Student: What is the target, and where does the binder sit on it?

Tutor: It is a disease resistance protein from the plant order Lamiales, possibly just one domain. The modelled site is a surface of strands and loops that mixes charged and aromatic side chains. The structures and binding outcomes here are all computed, and none has been measured.

Student: Here is the target sequence: MNLLGRLQKLPEIDHFPPNIKVLTLSVSQLDEDPMPVLGQLQNLTVLRLLANSYLGEKIVCPPGTFEGLEVLKLWMLKDLKNWELEEGAMKKLKELNIRCCSKLENIPNRLLEQGTFKDLTLTNMPEKFKQTVEMNNPRKVSITVKDYKFTPLPWEQADGTQNGTA

And the starting binder, a nanobody: QVQLVESGGGLVQAGGSLRLSCAASGYTSNINGMGWFRQAPGKEREGVAAMYILFGIILYADSVKGRFTISRDKGKNTVYLQMDSLKPEDTATYYCAAETERLYGPDILHWGQGTQVTVSS

Computed backbone of the complex, before any changes:
């Protein structure tokens, strides 16, 4: 299921297809943390929060949420600084892909300690973020860095605010 | 698999223009972005312009802003790079790239064979 376009807020949990396995949000421009709602999707295996899907600074995964989630992709969440996992959240997460989240400070340490978590891919992330993750990686989770030399201009071009400036 | 076919390279005088094209074929339904990279001899490959179709995002390297324009052909998986006001420092092999989404594992970047652009002074 791909939700493309602006939303005021997520639908209530019972308005989602009950057996949804793959969800992508892009340009949703949500002001409220989507994770408490999305984390109740029992069969959700792959979640992608792409460009402008969430505009806030913090996400919190409540206890035991994302029970079956195996893959998380975070891309161009321009203002995201903090991500918290409460007890038992994302206990089956295997892969995390983070791209162009320039303000994100770290990932939850419990994720790096979690035996199911195998692969972290970082693309165009700040050097300080990469260093922080490496310092906190005692289990030697496989970290792949894939940087592209063209760095997007600051968020203004990505959200269309450049009308009349080019 | 995705195949990328580039065309439009050549020799041009400084201040001139070229238009590159790149057609994608094969399994194209999971392409989330297409773009152009370039590599001059002895230098690293660098991004030039990219278009992320589903997100309406267009990106340019600072060195080409205002001179180069990426666009696409609606109904076809073809992207173009219009290169205006060309300078000798734009001389490079230009590669088309397509980024395909996967459910598991990192997204895959596919490359064309490259086309030479030479700008004489």
């Amino acid at each position: 299921m791909n939700l493309l376009g602006r939303l005021q807020k997520l639908p209530e949990i019972d308005h989602f297809p009950p057996n949804i396995k793959v969800l992508t949000l892009s340009v949703s421009q949500l002001d409220e943390d989507p994770m408490p709602v999305l984390g109740q999707l029992q069969n959700l295996t792959v979640l992608r929060l792409l460009a402008n899907s969430y505009l806030g600074e913090k996400i919190v995964c409540p206890p035991g949420t994302f029970e079956g989630l195996e893959v998380l992709k975070l891309w161009m969440l321009k203002d995201l600084k903090n991500w918290e996992l409460e007890e038992g959240a994302m206990k089956k997460l295997k892969e995390l892909n983070i791209r162009c989240c320039s303000k994100l400070e770290n990932i939850p340490n419990r994720l790096l300690e979690q035996g199911t978590f195998k692969d972290l891919t970082l693309t165009n992330m700040p050097e300080k973020f990469k260093q922080t993750v490496e310092m906190n990686n005692p289990r030697k989770v496989s970290i792949t860095v894939k940087d592209y030399k063209f760095t997007p201009l600051p968020w203004e071009q990505a959200d269309g605010t450049q009308n009349g400036t080019a | 698999q995705v195949q990328l076919v580039e065309s439009g390279g050549g020799l041009v005088q400084a201040g001139g223009s070229l238009r590159l094209s790149c057609a994608a074929s094969g399994y194209t339904s999971n392409i989330n972005g297409m773009g152009w990279f370039r590599q001059a001899p002895g230098k690293e490959r660098e991004g030039v312009a990219a278009m992320y179709i589903l997100f309406g995002i267009i990106l340019y390297a600072d060195s080409v802003k205002g001179r180069f324009t990426i666009s696409r052909d609606k109904g076809k998986n073809t992207v173009y790079l219009q290169m205006d006001s060309l300078k000798p420092e734009d001389t490079a092999t230009y590669y088309c790239a397509a980024e395909t989404e996967r459910l598991y594992g990192p997204d895959i970047l596919h490359w064309g064979q490259g086309t030479q652009v030479t700008v004489s002074s």

Tutor: We number sequentially along each chain, without an antibody scheme. Each variant is compared with the parent sequence, meaning the best design so far.

Student: For binding to the target, is F55L+E99M an upgrade or a downgrade?

Tutor: A predicted downgrade. In the parent sequence, Phe55 in CDR2 rests against the target's Ser26, Leu50 and Trp75, while Glu99 in CDR3 forms a salt bridge with the target's Arg99. Leucine gives up the ring and methionine the charge. The variant has no reliable pose, and either swap could be responsible.

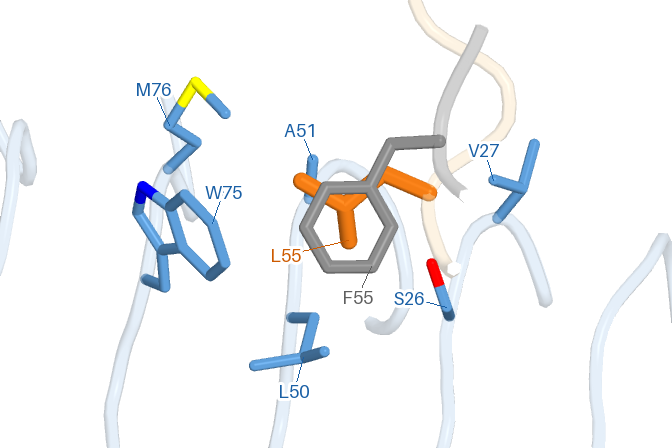
F55L, with the old side chain in gray, the new one in orange and target residues including Ser26, Leu50 and Trp75 in blue. Only one of the repeated predictions is pictured each time, with dashes for its possible hydrogen bonds; the discussion ignores those that don't recur across predictions.

Student: Does G33F+I57V+T100E tend to improve or spoil binding?

Tutor: It greatly improves predicted binding, and becomes the parent sequence. Gly33 in CDR1 has no steady contact, whereas Phe33 lies against the target's Tyr148. In CDR2, Ile57 meets the target's Ala51, Met76 and Ala158, but the smaller valine only grazes Met76. Position 100 in CDR3 makes no steady contact either way. The pose also shifts, bringing the binder's Tyr52 and Phe55 onto Met76. The new aromatic pairing is a plausible contributor, but no swap is tested alone.

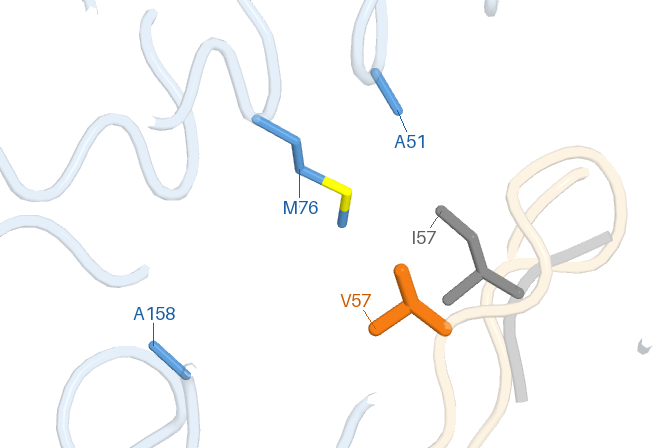
I57V beside the target's Ala51, Met76 and Ala158.

Student: Does F55M+L59I+E99F make it a weaker binder?

Tutor: Yes, far weaker in the prediction, with no dependable pose. In the parent sequence, Phe55 covers a patch around the target's Trp75 and Met76, and Leu59 in CDR2 meets the target's Phe150 and Pro154. Glu99 pairs with Arg99 and hydrogen-bonds to Tyr148, neither of which a phenylalanine side chain can do, though the other swaps may also hurt.

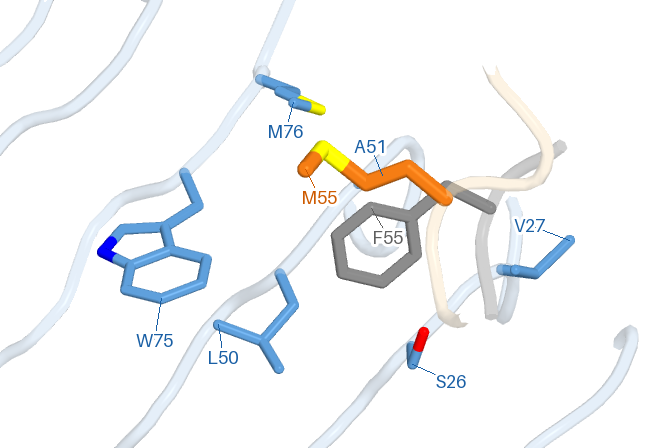
F55M laid onto the earlier design's pose, near the target's Leu50, Trp75 and Met76.

Student: Tell me whether N32L+L103M+D107Q leaves binding better or worse.

Tutor: Worse, as modelled. Leu32 in CDR1 reaches the target's Trp75, where asparagine has no steady contact. In CDR3, Met103 extends leucine's contact with the target's Val22 to Val46 and Arg48. But Gln107 keeps only Asp107's backbone hydrogen bond to the target's Lys146, losing the salt bridges to Lys73 and Arg99. The binder's Phe33 also leaves Tyr148. These losses may outweigh the added packing.

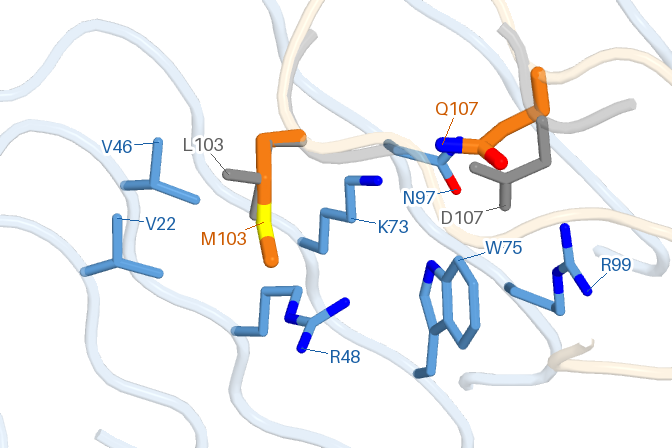
D107Q and L103M, with the target's Val22, Val46, Arg48, Lys73 and Arg99.

Student: Does G56V+L103F strengthen or weaken the complex?

Tutor: It is predicted to weaken it. Val56 in CDR2 gains a contact with the target's Ala166, and Phe103 meets Val22 just as leucine does. The binder's Glu101 gains a salt bridge to Lys73, while Phe55 loses Trp75. These mixed changes don't clearly explain the decline.

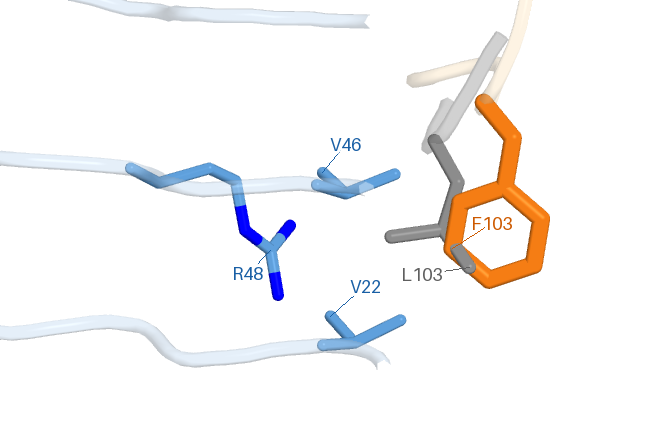
L103F near the target's Val22, Val46 and Arg48.

Student: Does the N32A variant bind less well than the parent sequence?

Tutor: No, it is expected to bind better, and it is carried forward. Alanine sits against the target's Trp75, where asparagine has no steady contact. Elsewhere, the binder's Leu54 reaches the target's Leu4, and Glu101 pairs with Lys73. A small nonpolar group seems to suit the indole ring. Leucine reaches that ring too, but its companion swaps prevent a fair comparison.

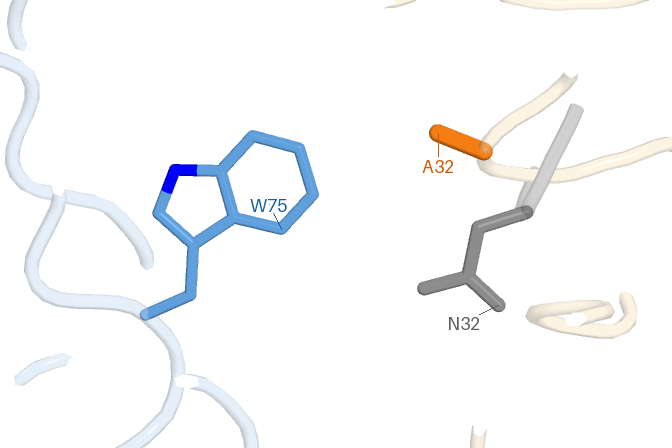
N32A next to the target's Trp75.

Student: Is Y104L an upgrade or a downgrade?

Tutor: A computed downgrade. Tyr104 in CDR3 hydrogen-bonds to the target's Thr45 and Glu70 and lies against Val46, Glu70 and Val71. Leucine merely brushes Val71. It probably lacks both the reach and the polar tip this spot calls for.

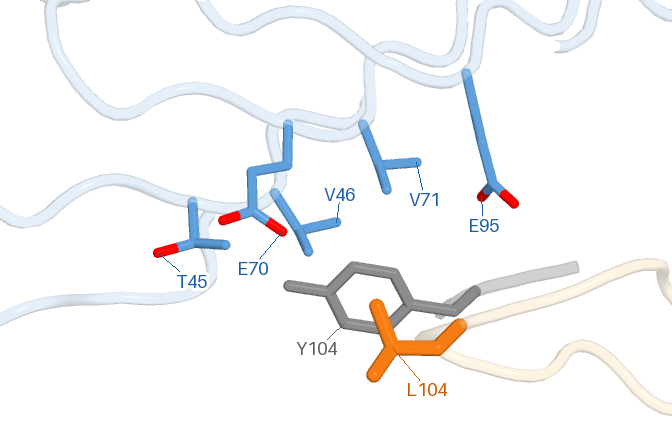
Y104L among the target's Thr45, Val46, Glu70 and Val71.

Student: Would E99L tend to improve or spoil binding?

Tutor: It spoils predicted binding badly, leaving no trustworthy pose. Leucine can replace neither Glu99's salt bridge to the target's Arg99 nor its hydrogen bond to Tyr148. As a lone swap, this is direct evidence for glutamate here, and it suggests that losing Glu99 also hurts the methionine and phenylalanine variants.

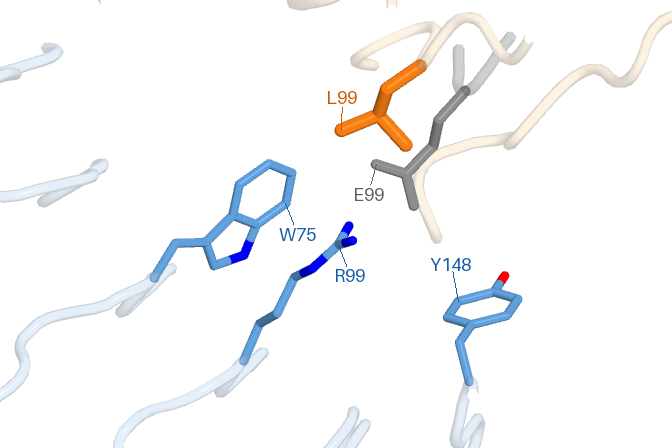
E99L with the target's Trp75, Arg99 and Tyr148.

Student: Does L59D+E99K+I108V make it a weaker binder?

Tutor: Yes, the prediction is far weaker, and the pose is unresolved. Lysine would put a positive charge by the target's Arg99, and aspartate a negative one where Leu59 touches the target's nonpolar Phe150. Ile108 in CDR3 has no steady contact to lose. Removing Glu99 could be enough, so we learn little about the other swaps.

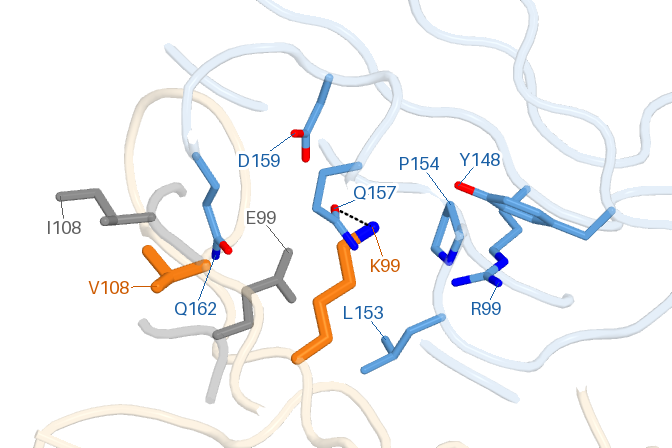
E99K and I108V, with target residues including Arg99, Tyr148 and Leu153.

Student: Does F33W+Y104R leave binding better or worse?

Tutor: Neither; predicted binding looks about equal, and the parent sequence stays. Trp33 meets the target's Tyr148 as phenylalanine does. Arg104 gives up tyrosine's packing but keeps the hydrogen bond to Thr45 and forms a salt bridge with Glu70. Set beside leucine, that suggests position 104 needs a long side chain with a polar end, although the two swaps could be offsetting each other.

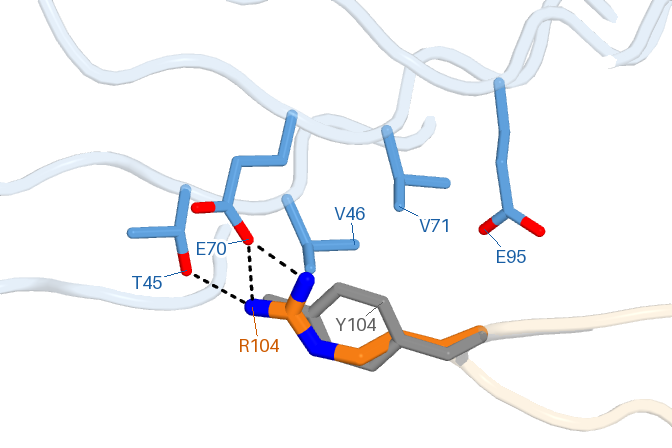
Y104R near the target's Thr45, Glu70 and Val71.

Student: Does V57M+R102N+L103W strengthen or weaken the complex?

Tutor: It weakens the modelled complex greatly, and no convincing pose emerges. In the parent sequence, Val57 just brushes the target's Ala51, Arg102 in CDR3 makes a backbone hydrogen bond to Lys73, and Leu103 touches Val22. Tryptophan may be too bulky, or asparagine may alter the loop, but the contacts can't settle the cause.

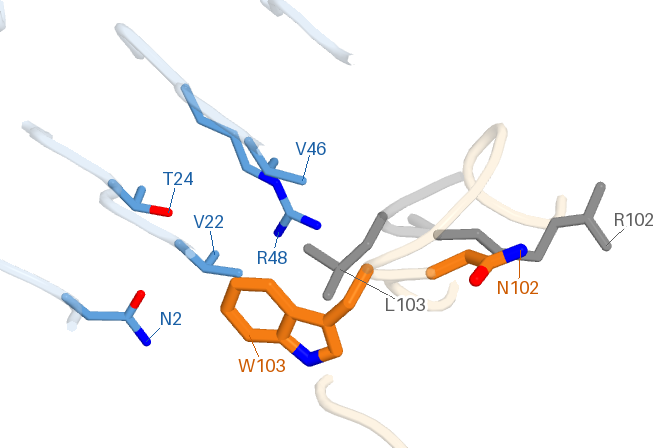
L103W and R102N, with the target's Val22, Thr24, Val46 and Arg48.

Student: Does the Y52F variant bind less well?

Tutor: Yes, less well by prediction. Tyr52 in CDR2 touches the target's Met76 and hydrogen-bonds to Arg99. Phenylalanine loses both and meets the target's Trp155 instead, while the binder's Leu54 leaves Leu4. Only a hydroxyl is removed, so that group probably holds the ring in place.

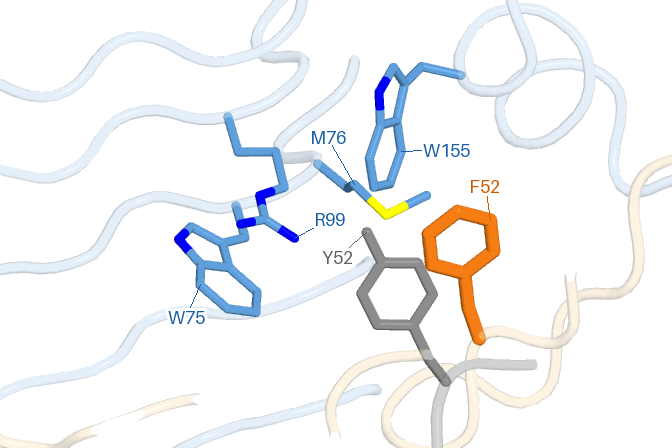
Y52F among the target's Trp75, Met76, Arg99 and Trp155.

Student: Is E101K an upgrade or a downgrade?

Tutor: A large predicted downgrade. Glu101 in CDR3 forms salt bridges with the target's Arg48 and Lys73. Lysine still touches Trp75, but brings its positive charge close to Arg48. The binder's Asp107 also loses its bridge to Arg99, and Tyr104 its contact with Val46. Repulsion likely unsettles the loop's fit.

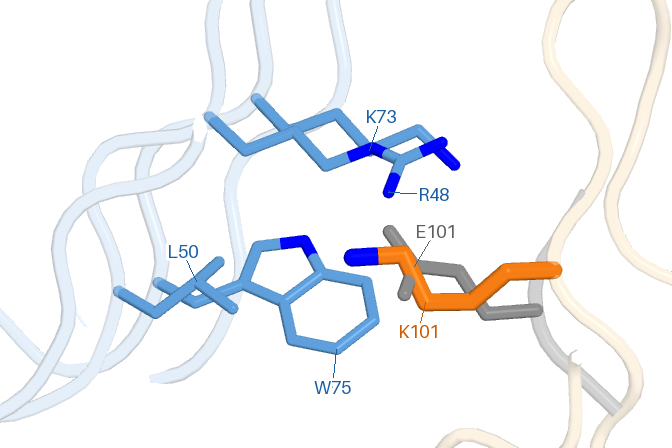
E101K facing the target's Arg48, Lys73 and Trp75.

Student: Does I53L+F55S tend to improve or spoil binding?

Tutor: It improves computed binding, and becomes the parent sequence. Position 53 in CDR2 has no steady contact before or after. Phe55 lies against the target's Leu50, Ala51, Trp75 and Met76, whereas serine only skims Ser26, Val27 and Ala51. The contacts don't explain the gain, and neither swap is isolated. Still, the ring is dispensable here, and the earlier losing variants at position 55 both lack Glu99 as well.

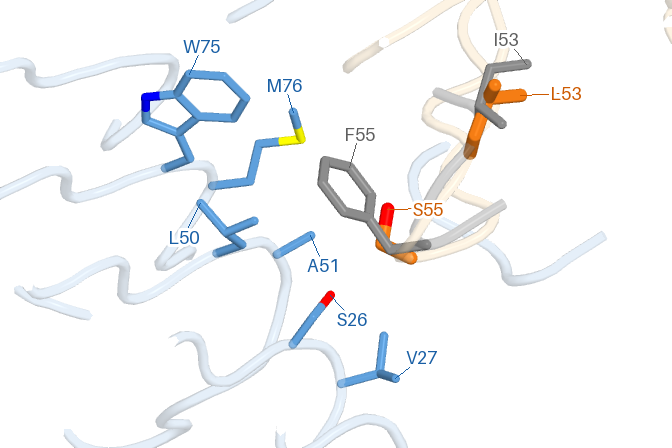
F55S and I53L, with target residues including Ser26, Val27, Ala51 and Trp75.

Student: Does F33I+L59T+G105F make it a weaker binder?

Tutor: Yes, it is expected to be far weaker, with no credible pose. The swaps remove the ring against the target's Tyr148, shorten the side chain against Phe150, and add bulk to CDR3's Gly105, whose backbone hydrogen-bonds to the target's Glu95. Any of them could matter.

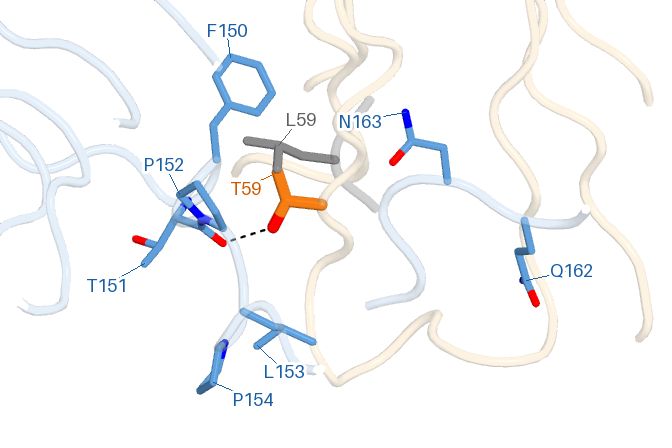
L59T near the target's Phe150, Pro152 and Pro154.

Student: Which design comes out best overall?

Tutor: The one carrying N32A+G33F+I53L+F55S+I57V+T100E. It is predicted to bind far better than the start, with a confidently modelled interface.

Its sequence is: QVQLVESGGGLVQAGGSLRLSCAASGYTSNIAFMGWFRQAPGKEREGVAAMYLLSGVILYADSVKGRFTISRDKGKNTVYLQMDSLKPEDTATYYCAAEEERLYGPDILHWGQGTQVTVSS

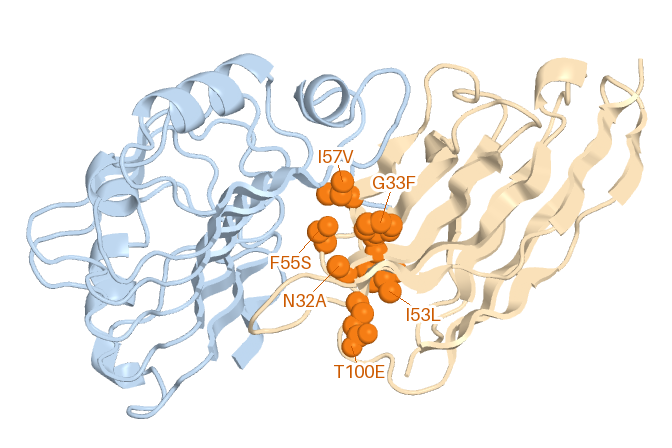
The whole final complex, with the target pale blue, the binder pale orange and side chains that differ from the start as orange spheres.

Student: So what does this target want from a binder?

Tutor: The predictions favor an acidic CDR3 facing the target's basic residues: Glu99 with Arg99, Glu101 with Arg48 and Lys73, and, on less direct evidence, Asp107 with Lys73 and Arg99. They favor the hydroxyl of the binder's Tyr52 near Arg99, and tyrosine, or perhaps arginine, at 104 to reach the target's Glu70.

Around that polar core, they favor alanine at binder position 32 against Trp75 and, more tentatively, an aromatic at 33 against Tyr148. Position 55 can be small. Leu59, Leu103 and Gly105 are sensible to keep, though they are only ever changed alongside other swaps. The things the predictions count against are removing or reversing those CDR3 charges, stripping the polar ends from 52 and 104, and adding hydrophobic contact at the expense of salt bridges.